User: The target is a bacterial CENP-V/GFA domain-containing protein.

Target sequence: MLIEGRCHCGNISFSLRWEPDPEEIPARACDCSFCARHGGVWTSCPDGYLRVSVQDAALVSRYAFGTRTAEFHVCARCGVVPLVTSTIDGHGYAVVNVNVFEGVEPARLKHSAASFGEEEADVRLARRQRYWIRHVEFV

Starting nanobody sequence: EVQLVESGGGVVQPGGSLRLSCAASGFTLGRDFNYWYRQAAGIERELIASILDDGSTHYVDSVKGRFTISRDNSENTMYLQMNSLRAEDTGLYYCAAYYREGSYPELYWGQGTLVTVSS

This is the structural model for those sequences.
Amino acid sequence: MLIEGRCHCGNISFSLRWEPDPEEIPARACDCSFCARHGGVWTSCPDGYLRVSVQDAALVSRYAFGTRTAEFHVCARCGVVPLVTSTIDGHGYAVVNVNVFEGVEPARLKHSAASFGEEEADVRLARRQRYWIRHVEFV
Amino acid sequence: EVQLVESGGGVVQPGGSLRLSCAASGFTLGRDFNYWYRQAAGIERELIASILDDGSTHYVDSVKGRFTISRDNSENTMYLQMNSLRAEDTGLYYCAAYYREGSYPELYWGQGTLVTVSS
């Protein structure tokens, strides 16, 4: 399954190759203070291939807080947050915001919530290495 | 059928101990990360302990030194030993585990076991 998404103005866009085709796409609402304010809902597939395109890199704000081990890619033009990345031991990992998906039927989304805000930093990084998208390319 | 079943909850006095169990069926706990969460009335469910696939363990500050997570892979069961219990530890305790049903691991939950710490 090929999933495309973009911020509202198109400055930040991506394609996600998810194979085999998922019956349901997990849509995890994050309850951290930043995500609660913008409504971030995240998904990942560890073996997926994510290609990210940026038209104007000067219009991308990379926001980090807390442990500062992850960066939210915020479009400075339209304010939408299409993805979060984490670089661990020189390797890039990502999750993507389901709210920016194009052409995905809402019935495919399985909404849930889970809190990881109290995790120690090393547990958080280990979880990302195992469960986040691990094939990430910025073109 | 994938199931997680907690047991061992009950009423205990402050300073007491309890051991919670989480029995898994339909999948293997030790292949992925396993967790204990708790939920007090009116509060969001909070993570308290993790045991990773390599057996390493991690705790939040509020339980560190008092609680011990462990896993017996031969019994496909995870445990939470709770010592020096306080009134603030009262709540519904959930086990949670990742399990891959398709192309993506999902976090599965038990139904919870109630722990009440009161004099």

Model: Every structure and outcome here is a computational prediction, unconfirmed by experiment.

User: What does L52Y+R100H do to the starting nanobody?

Model: It comes out behind in the prediction, so the starting design remains the current lead. The binder's L52, in CDR2, only grazes target V123, while R100, in CDR3, forms a salt bridge with target D47. Histidine is shorter and mostly uncharged, so it may give up that bridge. However, the variant cannot be placed reliably on the target, and either mutation could be responsible.

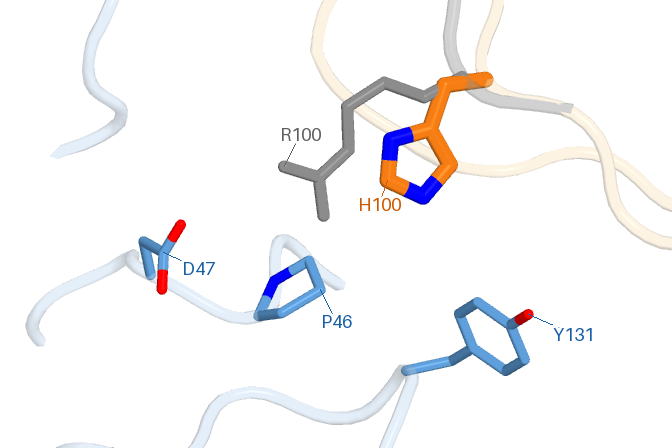
R100H is shown with the old side chain in gray, the new one in orange, and target P46, D47 and Y131 in blue. Only one of the repeated predictions is pictured each time, with dashes for its possible hydrogen bonds; the text counts only contacts that most of the models share.

User: What about Y35W, in CDR1?

Model: This variant also falls behind the current lead. The binder's Y35 rests against target F116, and with tryptophan there is no dependable binding arrangement. Tryptophan is still aromatic, so its larger ring system or missing hydroxyl may be the difficulty.

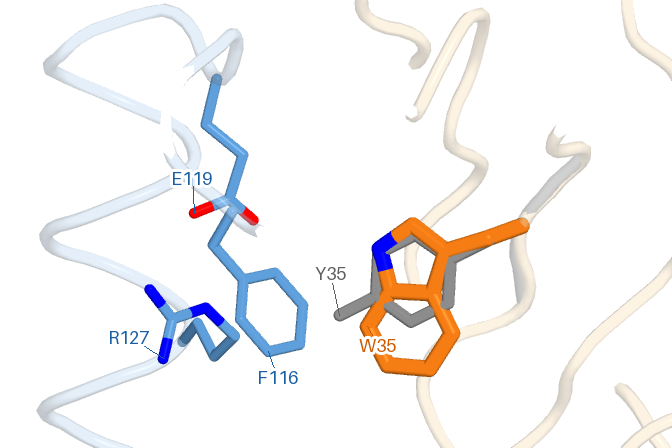
Y35W is laid onto the earlier design's pose, beside target F116, E119 and R127.

User: How does R31D+D32E fare?

Model: It comes out ahead and becomes the current lead. Both CDR1 positions keep their contacts: binder residue 31 hydrogen-bonds through its backbone to target R130, and residue 32 forms a salt bridge with R130 and a hydrogen bond with target Y131. The binder's D53 now also lies against R130. A more negative loop plausibly suits that arginine, though the effects of the two mutations cannot be separated.

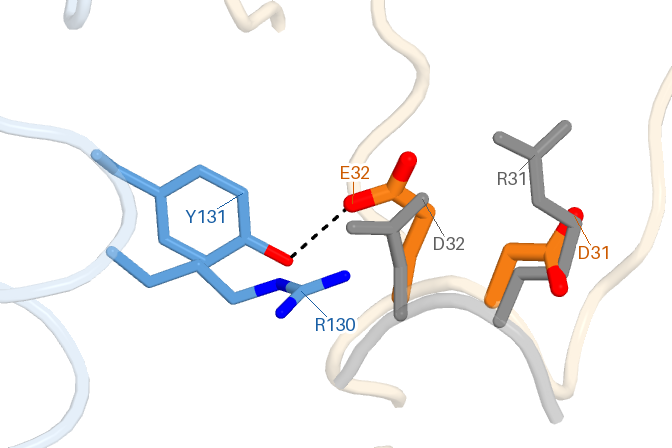
R31D+D32E is shown with target R130 and Y131.

User: What happens with Y35G?

Model: The prediction puts it far behind the current lead. Glycine removes the whole side chain that meets target F116, and the binder's placement becomes uncertain. Lost aromatic packing is a likely cause, perhaps compounded by a more flexible backbone.

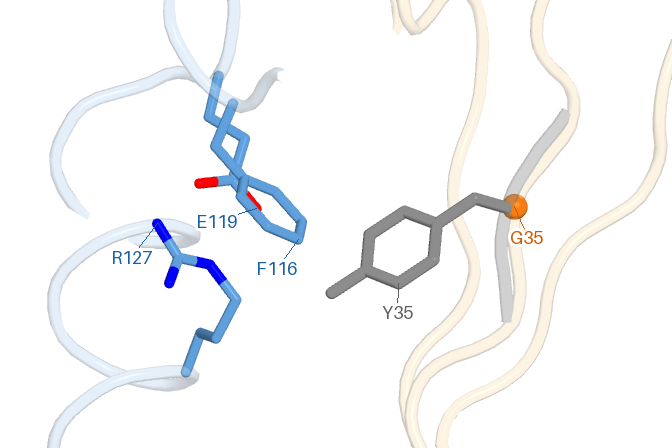
Y35G is overlaid on the earlier design's pose, with target F116, E119 and R127.

User: And F33S, in the same loop?

Model: That lands far behind too. The binder's F33 lies against A126, R127, R130 and Y131 in a helical stretch of the target, and its backbone hydrogen-bonds to Y131. The variant has no reliable pose to inspect. Serine could in principle keep the backbone bond, but its small polar side chain probably cannot replace the ring's broad contact.

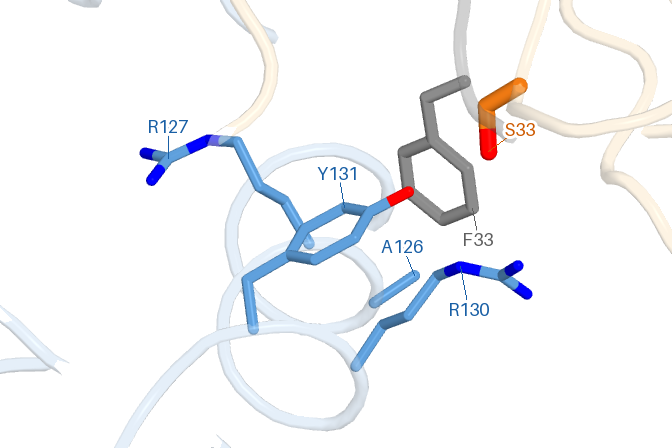
F33S is shown beside target A126, R127, R130 and Y131.

User: What does R100Y do?

Model: It moves ahead in the prediction and is carried forward. In the design carrying R31D+D32E, the binder's R100 hydrogen-bonds to the backbone of target R130, but sits near the positive charges of target R130 and R134. Tyrosine instead settles against target P46 and Y131, which suggests a useful trade of charge repulsion for ring packing. Nearby, binder S103 exchanges a hydrogen bond to the backbone of target E19 for contact with P20, and binder Y104 reaches target E24.

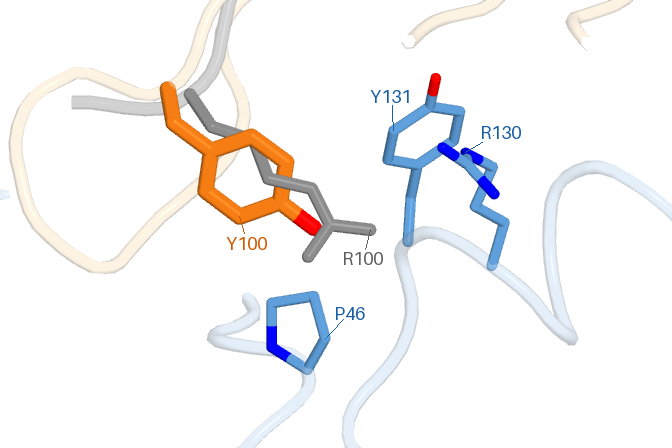
R100Y is shown with target P46, R130 and Y131.

User: How about F33I+Y35V+Y100F+P105V?

Model: This combination ends up far behind the current lead. It alters the binder's F33 against the target helix, Y35 against target F116, and Y100 and P105 against target P46 and Y131. All the replacements are hydrophobic, yet no trustworthy pose emerges. Losing both CDR1 rings is a plausible cause given the earlier variants, but a joint result cannot establish what each mutation does.

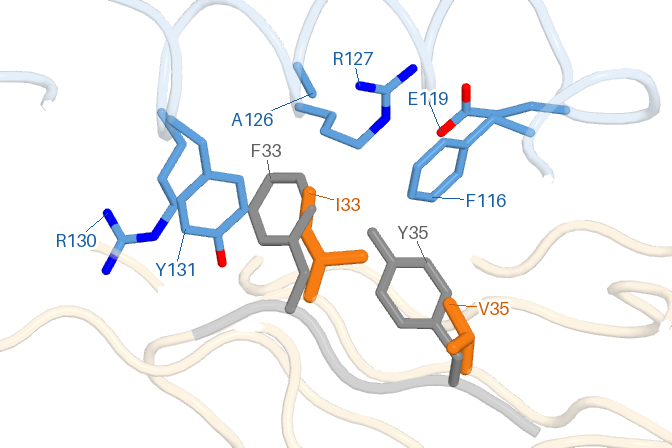
F33I+Y35V is shown with target F116, E119, A126, R127, R130 and Y131.

User: What does P105V do alone?

Model: It comes out ahead and joins the current lead. Like proline, valine at this CDR3 position touches target P46 and Y131. The differences lie around it: binder Y100 gains a hydrogen bond to target D47, and binder S103 a backbone hydrogen bond to target W18, while binder Y104 loses contact with target W18 and E24. Releasing proline's backbone constraint may let the loop settle more favorably. A helpful mutation can thus be hidden within a losing combination.

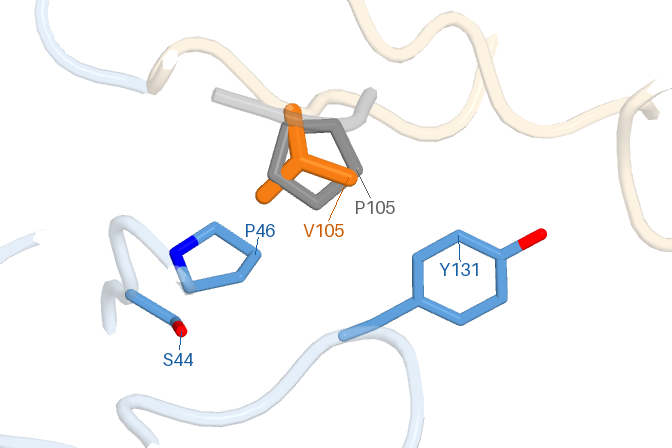
P105V is shown beside target S44, P46 and Y131.

User: What is the effect of Y98F?

Model: It comes out about level, so the current lead keeps Y98. Either ring at this CDR3 position lies against target R127 and Y131, and phenylalanine also meets F116. Binder Y37 and Y104 gain packing with target S115 and E24 respectively, while binder Y100 loses its hydrogen bond to target D47. The hydroxyl at position 98 appears dispensable.

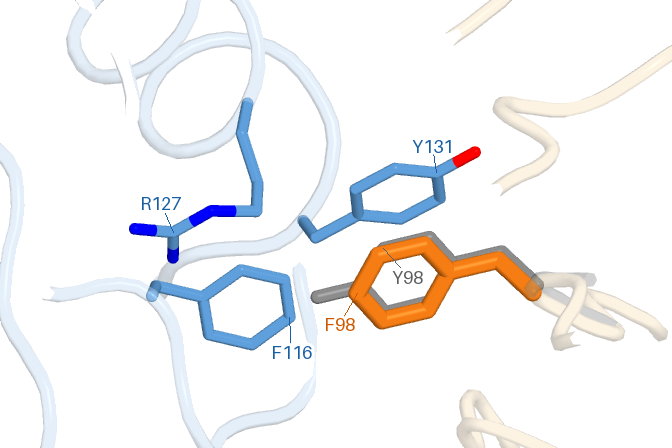
Y98F is shown with target F116, R127 and Y131.

User: And G30S?

Model: The prediction is essentially unchanged, and the variant is not adopted. Neither glycine nor serine at this CDR1 position makes a consistent contact with the target, which may explain why a small added side chain matters so little.

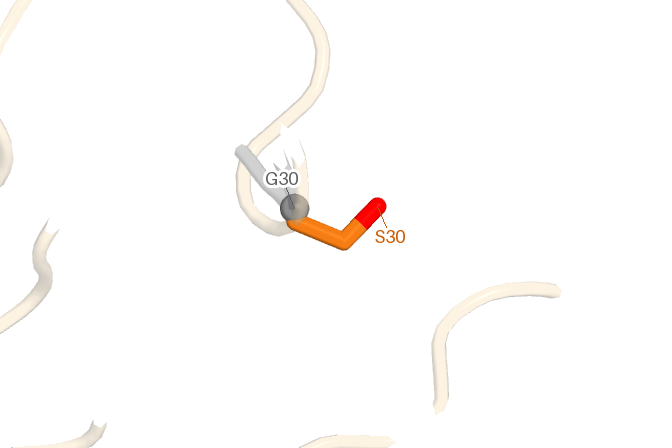
G30S is shown with no target residue near enough to draw.

User: What about D54S, in CDR2?

Model: It roughly ties with the current lead, which keeps D54. Neither residue engages the target steadily, so this negative charge seems unimportant to the interface. Binder Y104 picks up contact with target E24, without a clear benefit.

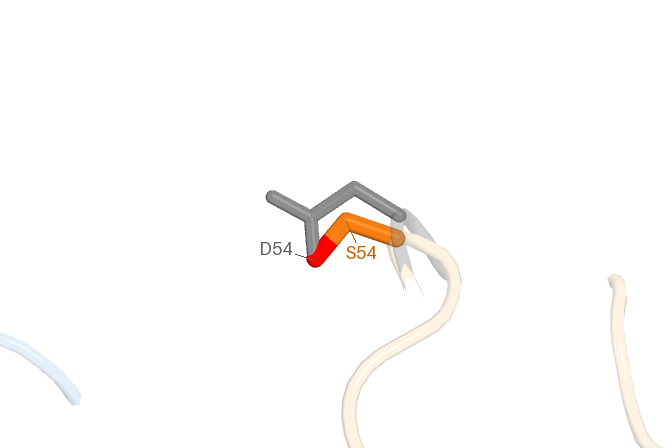
D54S is shown with no target residue within drawing distance.

User: How does V105L compare?

Model: It falls behind, and valine stays. Leucine still touches target P46 and Y131, but binder Y100 loses its packing with Y131 and binder Y104 loses target P26. The longer side chain may nudge its neighbors out of place, so fit seems to matter more here than added hydrophobic bulk.

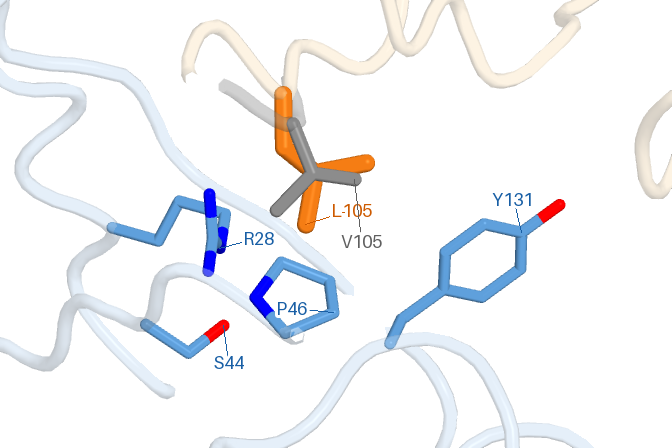
V105L is shown among target R28, S44, P46 and Y131.

User: What comes of E32D+Y104P?

Model: The pair trails the current lead by a wide margin. Binder D32 keeps the salt bridge to target R130 and the hydrogen bond to Y131, but lacks glutamate's packing against Y131. In CDR3, proline retains tyrosine's contact with target P26 and adds P22. Binder S103 loses its backbone bond to target W18, and binder E106 approaches the like charge of target E24, although binder E44 moves away from target D31. Proline may distort the loop, but the shorter acid could contribute too.

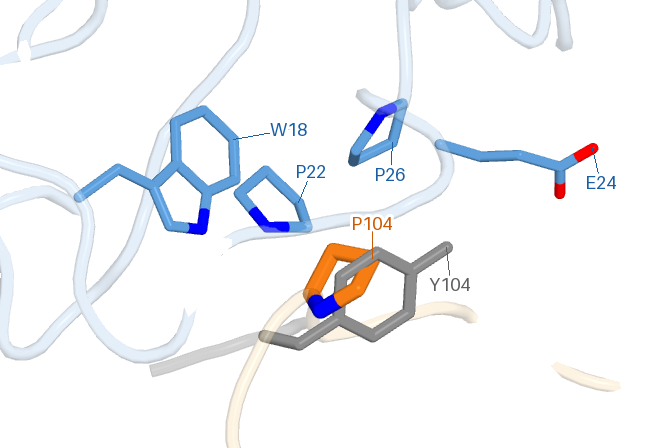
Y104P is shown with target W18, P22, E24 and P26.

User: What does S103F do?

Model: It comes out far behind in the prediction. The binder's S103 hydrogen-bonds through its backbone to target W18 and also bonds to the backbone of target E19. With phenylalanine the binder docks differently, and the new residue makes a backbone hydrogen bond to target R28 while lying against R28, A114 and F116. The ring may not fit where serine sits, and its new contacts evidently do not compensate.

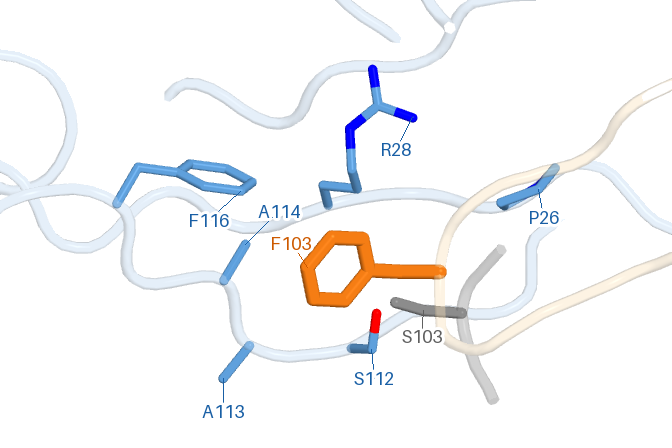
S103F is shown with the old binder laid onto the new pose, near target P26, R28, S112, A113, A114 and F116.

User: And D31P+Y104L?

Model: This variant also drops far behind the current lead. Beforehand, the backbone of binder D31 bonds to target R130 and binder Y104 rests on target P26; afterward, the pose is too uncertain to read. Proline could disturb CDR1, or leucine could be a poor substitute for the flat ring. Both variants that replace Y104 carry a second mutation, so the importance of that tyrosine is only suggested.

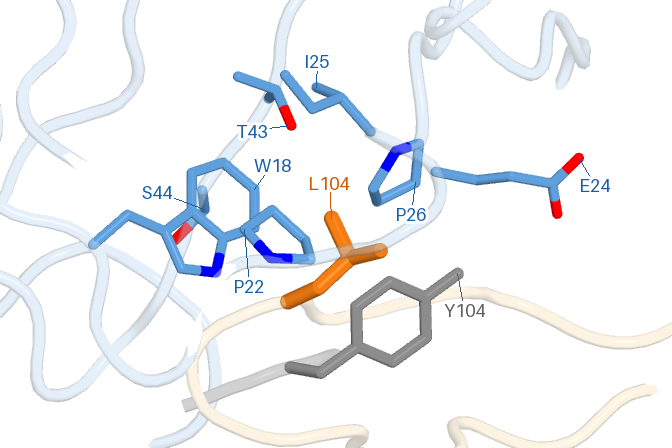
Y104L is laid onto the earlier design's pose, near target residues including W18, P22, E24 and P26.

User: How does G30S+Y98F+E101R+G102N fare?

Model: It finishes about even, and the current lead stands. Binder F98 again adds target F116 to its contacts with R127 and Y131. Where binder G102 only brushes target D47, asparagine lies against target P20, and binder S103 gains a hydrogen bond to the backbone of D47. Binder positions 30 and 101 have no consistent partner before or after. Extra contacts alone do not guarantee stronger predicted binding.

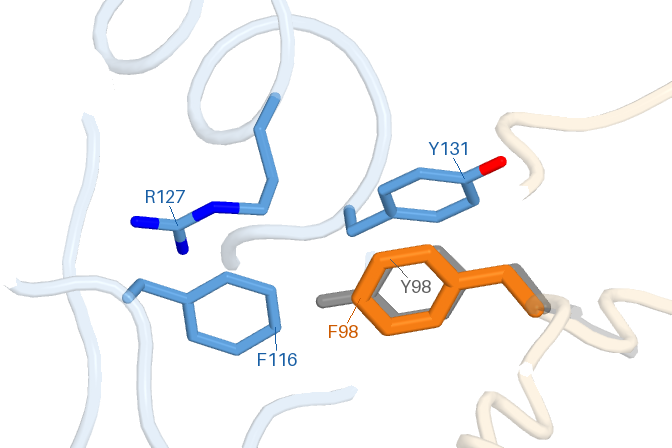
The Y98F mutation of this variant is shown beside target F116, R127 and Y131.

User: What about T28I+G30S+S50P+E101D?

Model: It comes out ahead, and all four mutations enter the current lead. In CDR2, binder S50 only skims target V123, whereas proline packs against it. The other three positions make no steady contact in either design. Binder Y98, Y100 and Y104 gain packing with target F116, D47 and E24 respectively. Meanwhile, binder E32 loses its salt bridge to target R130, and binder Y100 and E106 lose packing with target Y131 and K110. Proline's nonpolar ring meeting valine is a plausible source of the gain, but no variant isolates it.

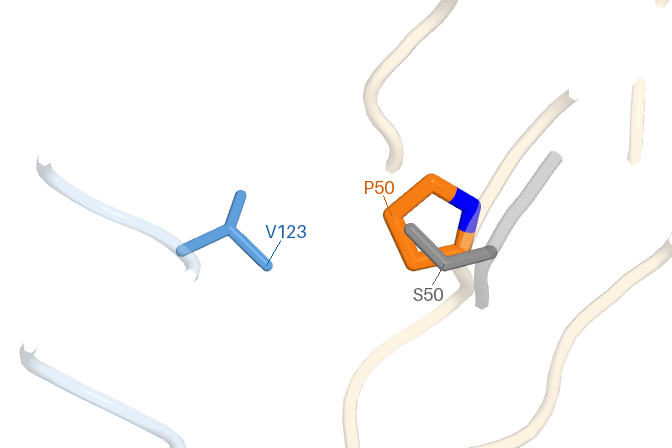
S50P is shown with target V123.

User: What happens with Y100V?

Model: The prediction places it far behind, so tyrosine stays. Binder Y100 lies against target P46 and D47 and hydrogen-bonds to D47, while valine makes only glancing contact with target Y131. Binder Y98 also loses target F116, and binder V105 loses a backbone hydrogen bond to target R28, although the salt bridge from binder E32 to target R130 returns. Valine probably lacks the reach and polar tip that suit this site.

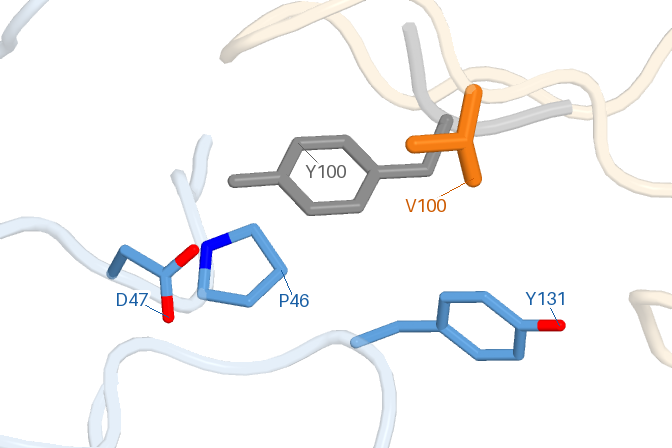
Y100V is shown with target P46, D47 and Y131.

User: Which design is best overall?

Model: It is the one carrying T28I+G30S+R31D+D32E+S50P+R100Y+E101D+P105V, which comes out far ahead of the starting nanobody and has a confidently predicted interface.

Its sequence is: EVQLVESGGGVVQPGGSLRLSCAASGFILSDEFNYWYRQAAGIERELIAPILDDGSTHYVDSVKGRFTISRDNSENTMYLQMNSLRAEDTGLYYCAAYYYDGSYVELYWGQGTLVTVSS

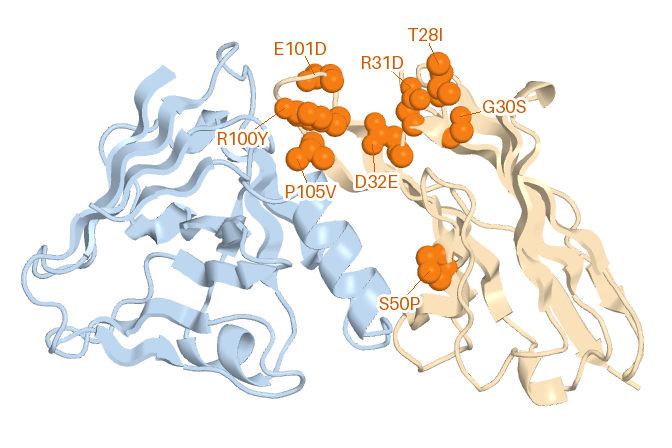
The whole final complex is shown with the target in pale blue, the binder in pale orange, and side chains that differ from the start as orange spheres.

User: What does this target want from a binder?

Model: The predictions favor an aromatic core, with binder F33 against target A126, R127, R130 and Y131, binder Y35 against target F116, and tyrosine or phenylalanine at binder position 98. Around target R130 and Y131 they favor an acidic patch, supplied by binder D31, E32 and D53. Binder P50 and H58 cover target V123, and binder K64 pairs with target E120, though none of these three is tested alone.

In CDR3, they favor tyrosine at 100 to reach target P46 and D47, a small polar serine at 103 beside target W18 and P20, and a compact valine at 105 against target P46 and Y131. Keeping binder Y104 on target P26 also looks prudent. Binder positions 30, 54 and 101 appear tolerant of the substitutions tried.

The changes to avoid in the binder, according to the predictions, are removing the rings at 33, 35 or 100, enlarging 35 to tryptophan or 105 to leucine, and placing a bulky ring at 103.